Side chains at the interface of a minibinder and a sensory transduction regulator

The target is a sensory transduction regulator, or possibly one domain of it, with this sequence: MASPEIEDGPDGPPAGPGRALRPLTGELIAAVLRTRGYAVSVDPQGRLLGRWDDSLIWFLRMGAAGEILQVRTVATPTFPIEYVPTLHAFCNSWNHDRYWPKAFVHVDDDGRALVCGEVITDLERGVTPHQLDQLLDCGISTGCQLAAAVGQLAGGARP

The binder is a 94-residue minibinder that starts as: NKFEGYDELSLEIISKEYVELILRYGDEDDEEEFEEVVEAIEDYAEKNKDDKKKLIKAIILLIRMLSIDYGVLSEKVKELLEEVISKYIEILKQ

Predicted starting complex, target first:
């Protein structure tokens, strides 16, 4: 089913709100995520996140004006600290073969190792809600792919 | 090395500061000091290799320094981090 298009021509109707560039804001991110039907919550630091099968995914704003979108995936499996060289090799292989997300190892204060992924986009010039929807979908989809691969790695590590 | 002899808390603070500095600017002088922080953590790990809790903490700090974007660390610094982490993980396993 095709939706009506909003035209930008000099004699056409004015551009709709979906075509106007807007500053990246937390409200815009949350609105787009909710339009997709995702349940989003807020952590103790006020950052937006959601839960997927094999991960938690944060939707962060970075930069001096909050203009940089960062979609950060944290895969659910944890590993003992001794596994870090194996996880790091996995991340290097992933990053060699894939543009998104950038995979890396994180170790928490308890010494548990985790695999994380990030997709970072500079939106200094603003973003349309449609563009933001595509960026968020890309970050979620690729983050979930990474998290699924980490799940397979964790299952394969079981003797 | 200007960070030699730093205690655990000081190393945690300075390593975090240099991670953020490299992510923001990444110039050659900052990377040299980042490398000195790595070496100071290595010294701390070596002096404390018989204390598993302290050794684990040193390894955590090094992993956090390695975790930044691949494009911001030179191959030299990345290889140093990988080598030091692997060394002390092997010591930890003993």
């Amino acid at each position: 089913m095709a939706s009506p298009e909003i035209e930008d021509g000099p004699d056409g109707p004015p551009a709709g709100p979906g075509r106007a560039l807007r500053p990246l804001t937390g409200e815009l991110i949350a609105a787009v995520l909710r339009t997709r039907g995702y349940a989003v919550s807020v952590d103790p630091q006020g950052r937006l996140l959601g839960r997927w099968d094999d991960s938690l995914i944060w939707f962060l704003r970075m930069g001096a004006a909050g203009e940089i979108l960062q979609v950060r995936t944290v895969a659910t499996p944890t590993f003992p600290i001794e596994y870090v060289p194996t996880l790091h090799a996995f991340c290097n292989s992933w990053n060699h073969d894939r543009y998104w997300p950038k995979a890396f190892v994180h170790v928490d204060d308890d010494g548990r190792a985790l695999v994380c992924g990030e997709v970072i986009t500079d939106l200094e010039r603003g973003v349309t809600p449609h563009q933001l929807d595509q960026l968020l979908d890309c970050g979620i989809s690729t983050g979930c792919q990474l998290a699924a691969a980490v799940g397979q790695l964790a299952g394969g590590a079981r003797p | 090395n200007k960070f030699e002899g730093y205690d655990e808390l000081s190393l945690e603070i300075i390593s975090k500061e240099y991670v953020e500095l490299i992510l923001r600017y990444g110039d050659e002088d900052d990377e040299e000091e980042f490398e000195e922080v790595v070496e100071a953590i290595e010294d701390y790990a070596e002096k404390n290799k018989d204390d598993k809790k302290k050794l684990i903490k040193a390894i955590i700090l090094l992993i956090r320094m390695l975790s930044i974007d691949y494009g911001v660390l030179s191959e030299k610094v990345k290889e140093l981090l990988e080598e030091v982490i692997s060394k002390y993980i092997e010591i930890l396993k003993q």

The target's site has a helical part, including Ile81, Val84, Pro85 and His88, and a strand running from Lys102 to Asp108. An acidic loop with Asp109 and Asp110 follows, and Glu118 lies on another strand. All structures and outcomes here are computed predictions, untested by experiment. Each round edits the best design so far, called the baseline.

Q: Round 1 is I63S. Ile63, in the binder's third helix, rests against the target's Val84 and Val107. Is predicted binding better or worse than at the start?

A: Better, and this becomes the baseline. Ser63 hydrogen-bonds to the target's His88, which loses its contact with binder Glu82. Binder Ser67 gains a hydrogen bond to the backbone of target Val105, perhaps because a smaller neighbour lets it settle against the strand.

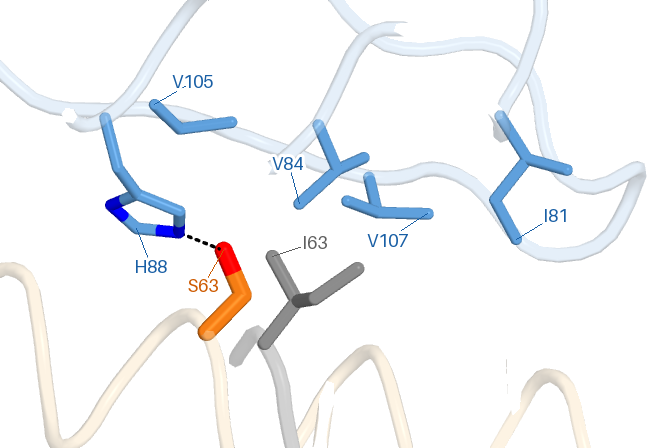
I63S near Val84, His88 and Val107, with the old side chain gray, the new one orange and target residues blue. Only one of the repeated predictions is pictured each time, with dashes for its possible hydrogen bonds; only those that persist from model to model count as bonds in the text.

Q: Round 2 is I56L/I59M, in the same helix. Ile56 touches the target's Gly111, and Ile59 its Ile81. Could you say whether this is favourable?

A: No, it is predicted to be highly unfavourable, and the baseline stays. Leu56 shifts onto Ile81, which Met59 only grazes, and binder Ser63 loses its hydrogen bond. The new shapes may disturb the helix's fit, though neither edit can be blamed alone.

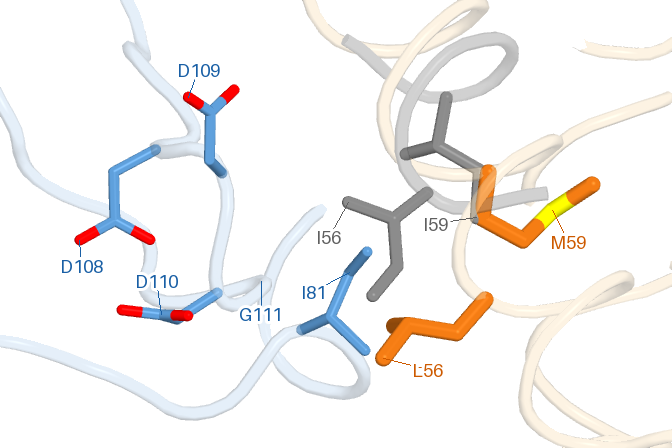
I56L/I59M with the target's Ile81 and Asp108 through Gly111.

Q: Round 3 is Y70K/I89W. Tyr70, in a binder loop, meets the target's Asn95, while Ile89, in the fourth helix, meets its Glu82 and Pro85. Is predicted binding up, down or flat?

A: Far down, so both edits are dropped. The binder can no longer be placed reliably, leaving no contacts to explain the result.

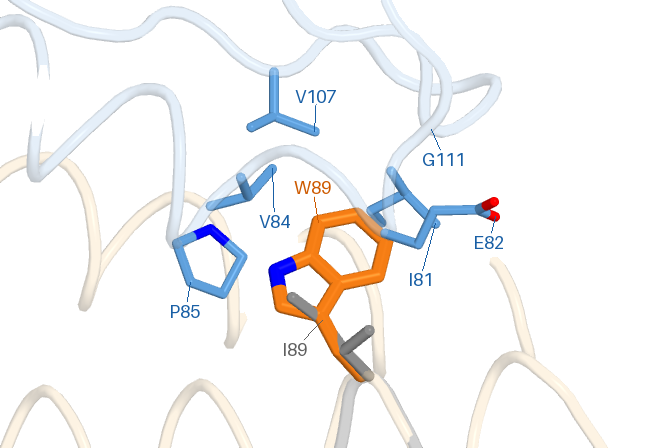
I89W, laid onto the earlier design's pose, near the target's Ile81, Glu82, Val84 and Pro85.

Q: Round 4 is I60R. Ile60, in the third helix, leans on the target's Val107. Does this make a weaker binder?

A: No, a stronger one is predicted, and the edit is kept. Arg60 lies along the target's His106 and Val107, hydrogen-bonds to the backbone of Val107 and Asp108, and forms a salt bridge with Asp109. Binder Arg64 also gains contacts with target Phe104 and Glu118. Arginine probably suits this spot because its stem packs while its tip meets the acidic loop.

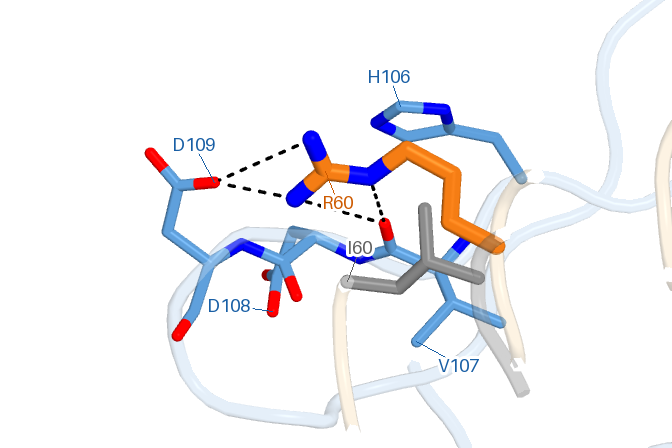
I60R beside the target's His106 through Asp109.

Q: Round 5 is R60H/L66S. Arg60 holds that strand and loop, and Leu66, further along the helix, covers the target's His88. Would this make the binder better?

A: Probably not; it is predicted to be worse, and the baseline stands. His60 and Ser66 both hydrogen-bond to the target's backbone, but position 60 loses its salt bridge and position 66 its packing against His88. Either loss could matter.

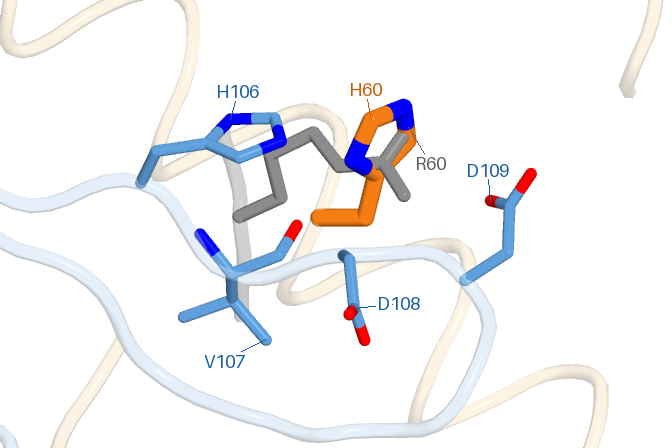
R60H with the target's His106, Val107, Asp108 and Asp109.

Q: Round 6 is L23E/I59V. Leu23, in the first helix, just brushes the target's Lys102, and Ile59 sits against its Ile81. Does this leave binding better or worse?

A: Better, by prediction, so both edits join I63S/I60R in the baseline. Glu23 forms a salt bridge with Lys102, despite the like charge of target Glu118 nearby, and Val59 still reaches Ile81. The charge pair is a plausible cause, but neither edit is tested alone.

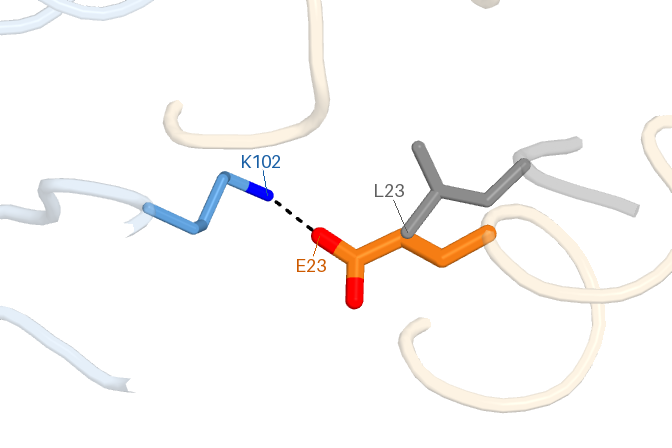
L23E beside the target's Lys102.

Q: Round 7 is R60Q. Arg60 lies against the target's His106 and Val107 and pairs with Asp109. May I ask whether this is a favourable change?

A: It is predicted to be neutral, and Arg60 stays. Gln60 touches Val107 and hydrogen-bonds to its backbone and to Asp109, which also gains a salt bridge from binder Lys57. A neutral hydrogen-bond donor apparently can stand in for arginine, perhaps with that lysine's help.

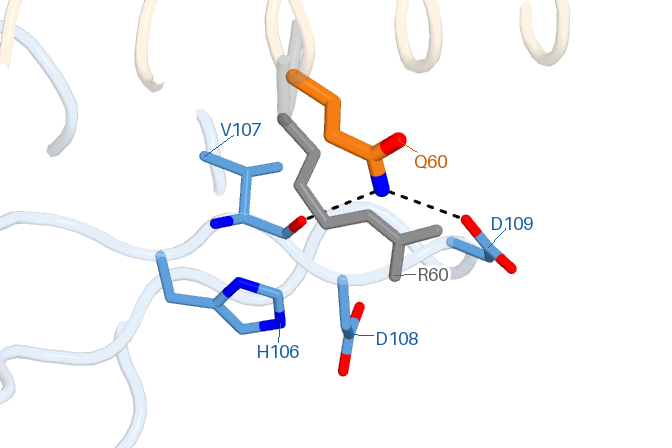
R60Q near the target's His106 through Asp109.

Q: Round 8 is R60L, putting a hydrocarbon in place of the arginine that pairs with target Asp109. Up, down or flat for binding?

A: Sharply down in the prediction, and the edit is discarded. Leu60 contacts the target's Val107 and Asp108, but its side chain cannot hydrogen-bond. Binder Lys57 again pairs with Asp109, so the gap from glutamine probably reflects position 60's own polar contacts.

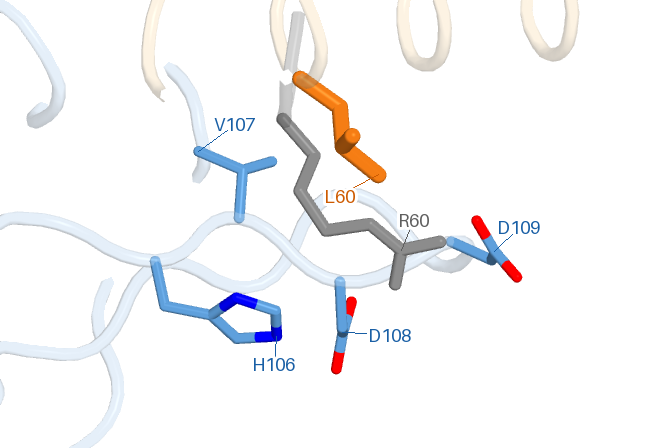
R60L alongside the target's His106 through Asp109.

Q: Round 9 is S67I. Ser67, in the third helix, touches the target's Phe104 and makes backbone-involving hydrogen bonds with its Lys102 and Val105. Does this weaken the binder?

A: Yes, modelled binding is weaker, so Ser67 stays. Ile67 keeps the Phe104 contact but neither hydrogen bond, suggesting that a small polar group fits this strand better than hydrophobic bulk.

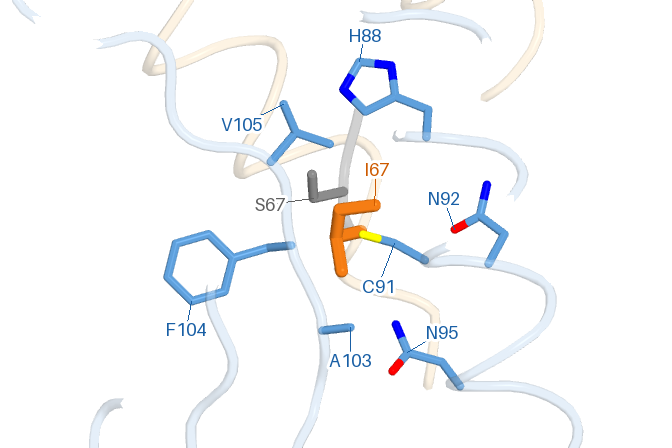
S67I among the target's His88, Ala103, Phe104 and Val105.

Q: Round 10 is Y70H. In this baseline, the loop residue Tyr70 hardly reaches the target's Asn92. Would the edit improve the binder?

A: Probably not; predicted binding is about unchanged, and Tyr70 remains. His70 sits more fully against Asn92, but that contact seems to add little.

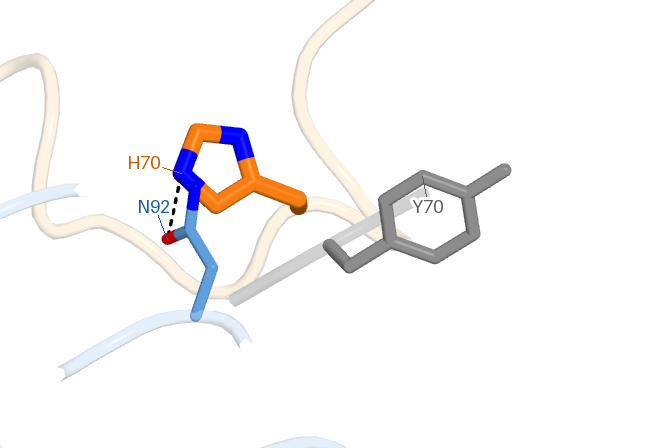
Y70H next to the target's Asn92.

Q: Round 11 is S63I, restoring the starting residue. Ser63 now only skims the target's Val84, His88, Val105 and Val107. Is binding better or worse than the baseline's?

A: Worse, as computed, so serine is retained. Ile63 presses against Val84 and Val105, but binder Arg60 loses its packing with Val107, and Ser67 loses Phe104 and its bond to Val105. Since this baseline lacks the Ser63 bond to His88, serine's value probably lies in leaving room for its neighbours.

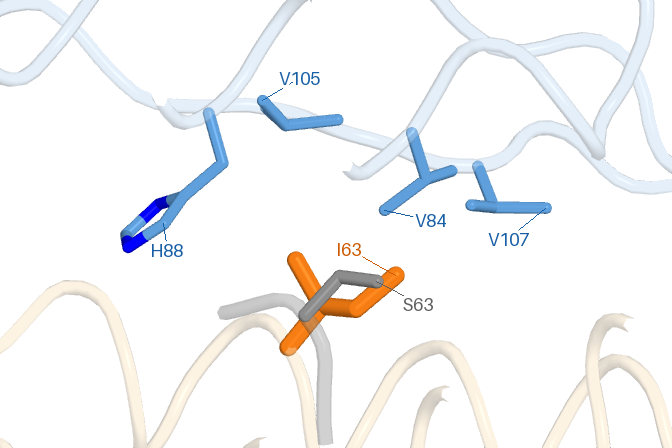
S63I amid the target's Val84, His88, Val105 and Val107.

Q: Round 12 is R60E, reversing the charge that faces target Asp109. Could you tell me whether this is favourable?

A: No, the prediction is unfavourable, and the baseline holds. Glu60 still touches the target's Val107 but brings a negative charge close to Asp109, likely turning attraction into repulsion.

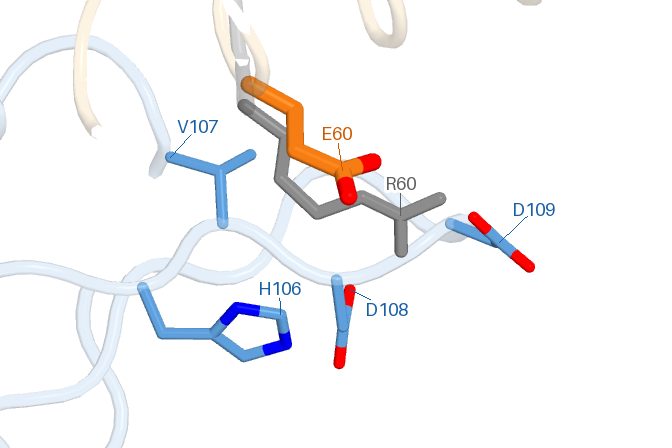
R60E by the target's His106 through Asp109.

Q: Round 13 is R60W, swapping the arginine that spans target His106, Val107 and Asp109 for a large aromatic. Does binding go up, go down or stay flat?

A: It is predicted to go far down, so Arg60 stays. Trp60 covers His106 and Val107 and hydrogen-bonds to the Val107 backbone, yet makes no link to Asp109. Binder Arg64 and Ser67 also lose target Phe104, perhaps because the bulky ring displaces the helix.

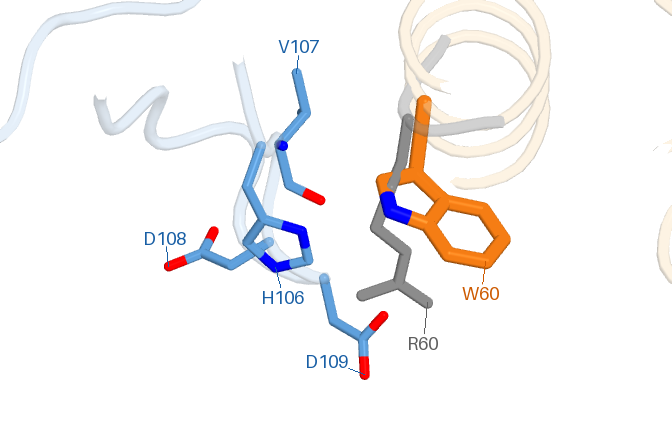
R60W with the target's His106 through Asp109.

Q: Round 14 is L66F/I89V. Leu66 meets the target's His88, and Ile89 nestles among its Ile81, Glu82, Val84 and Pro85. Is the result a weaker binder?

A: Yes, it is expected to be weaker, and neither edit is kept. Phe66 still meets His88, Val89 loses Glu82 and Pro85, and binder Ser67 loses its bond to target Val105. Thinner packing or crowding near Ser67 could be responsible.

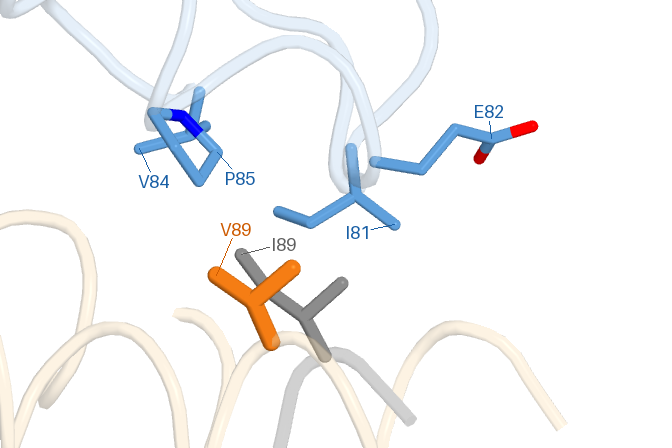
I89V near the target's Ile81, Glu82, Val84 and Pro85.

Q: Round 15 is S67D, at the serine that engages target Lys102, Phe104 and Val105. Would this make the binder better?

A: Probably not; it is modelled as worse and is set aside. Like isoleucine, Asp67 keeps Phe104 but loses both hydrogen bonds. Polarity alone seems insufficient, since serine's hydroxyl can donate a hydrogen bond and a carboxylate cannot.

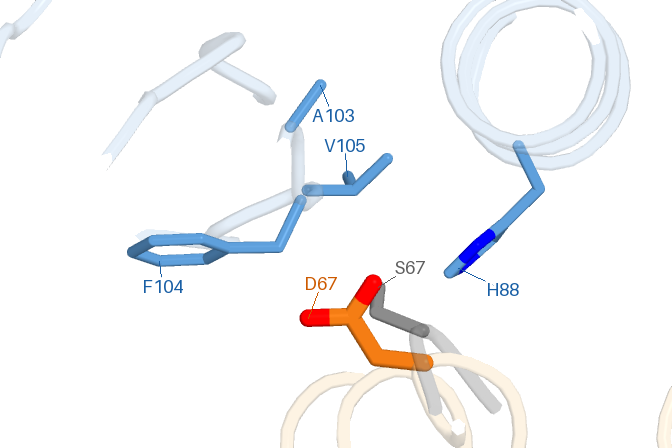
S67D with the target's His88, Ala103, Phe104 and Val105.

Q: Round 16 is D69Q. Asp69, in a binder loop, lies against the target's Lys102 in a salt bridge. Does the edit leave binding better or worse?

A: Neither; predicted binding is about equal, and Asp69 stays. Gln69 has no lasting target contact, so this bridge appears dispensable, possibly because binder Glu23 also pairs with Lys102.

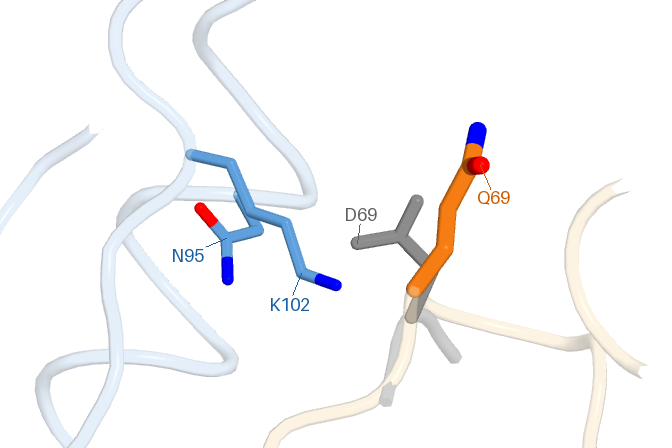
D69Q near the target's Asn95 and Lys102.

The best design overall is that of round 6, carrying L23E/I59V/I60R/I63S. It is predicted to be far better than the start, and its interface is modelled with confidence.

Its sequence is: NKFEGYDELSLEIISKEYVELIERYGDEDDEEEFEEVVEAIEDYAEKNKDDKKKLIKAVRLLSRMLSIDYGVLSEKVKELLEEVISKYIEILKQ

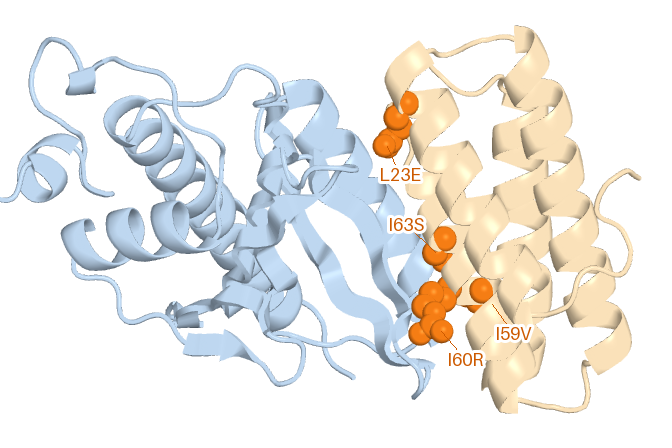
The whole final complex, with the target pale blue, the binder pale orange and side chains that differ from the start as orange spheres.

The predictions favour a binder whose third helix lies close along the target's strand. Position 60 does best with a long, flexible hydrogen-bond donor that reaches target Asp109, either arginine or glutamine. Glutamate there fares worse, and leucine and tryptophan far worse. Serine is preferred at 63, apparently for its size, and at 67, apparently for its hydrogen bonding. Isoleucine at either position, or aspartate at 67, is best avoided.

Around that centre, the favoured design sets Ile56, Val59, Leu66 and Ile89 against the target's Gly111 and its helical patch from Ile81 to His88, with Glu23 facing target Lys102. These positions change only in paired edits, so their individual needs are less certain, while the single edits at loop positions 69 and 70 make little predicted difference. Overall, the predictions favour moderate aliphatic side chains against the target's helical part and well-placed donors along its strand and acidic loop.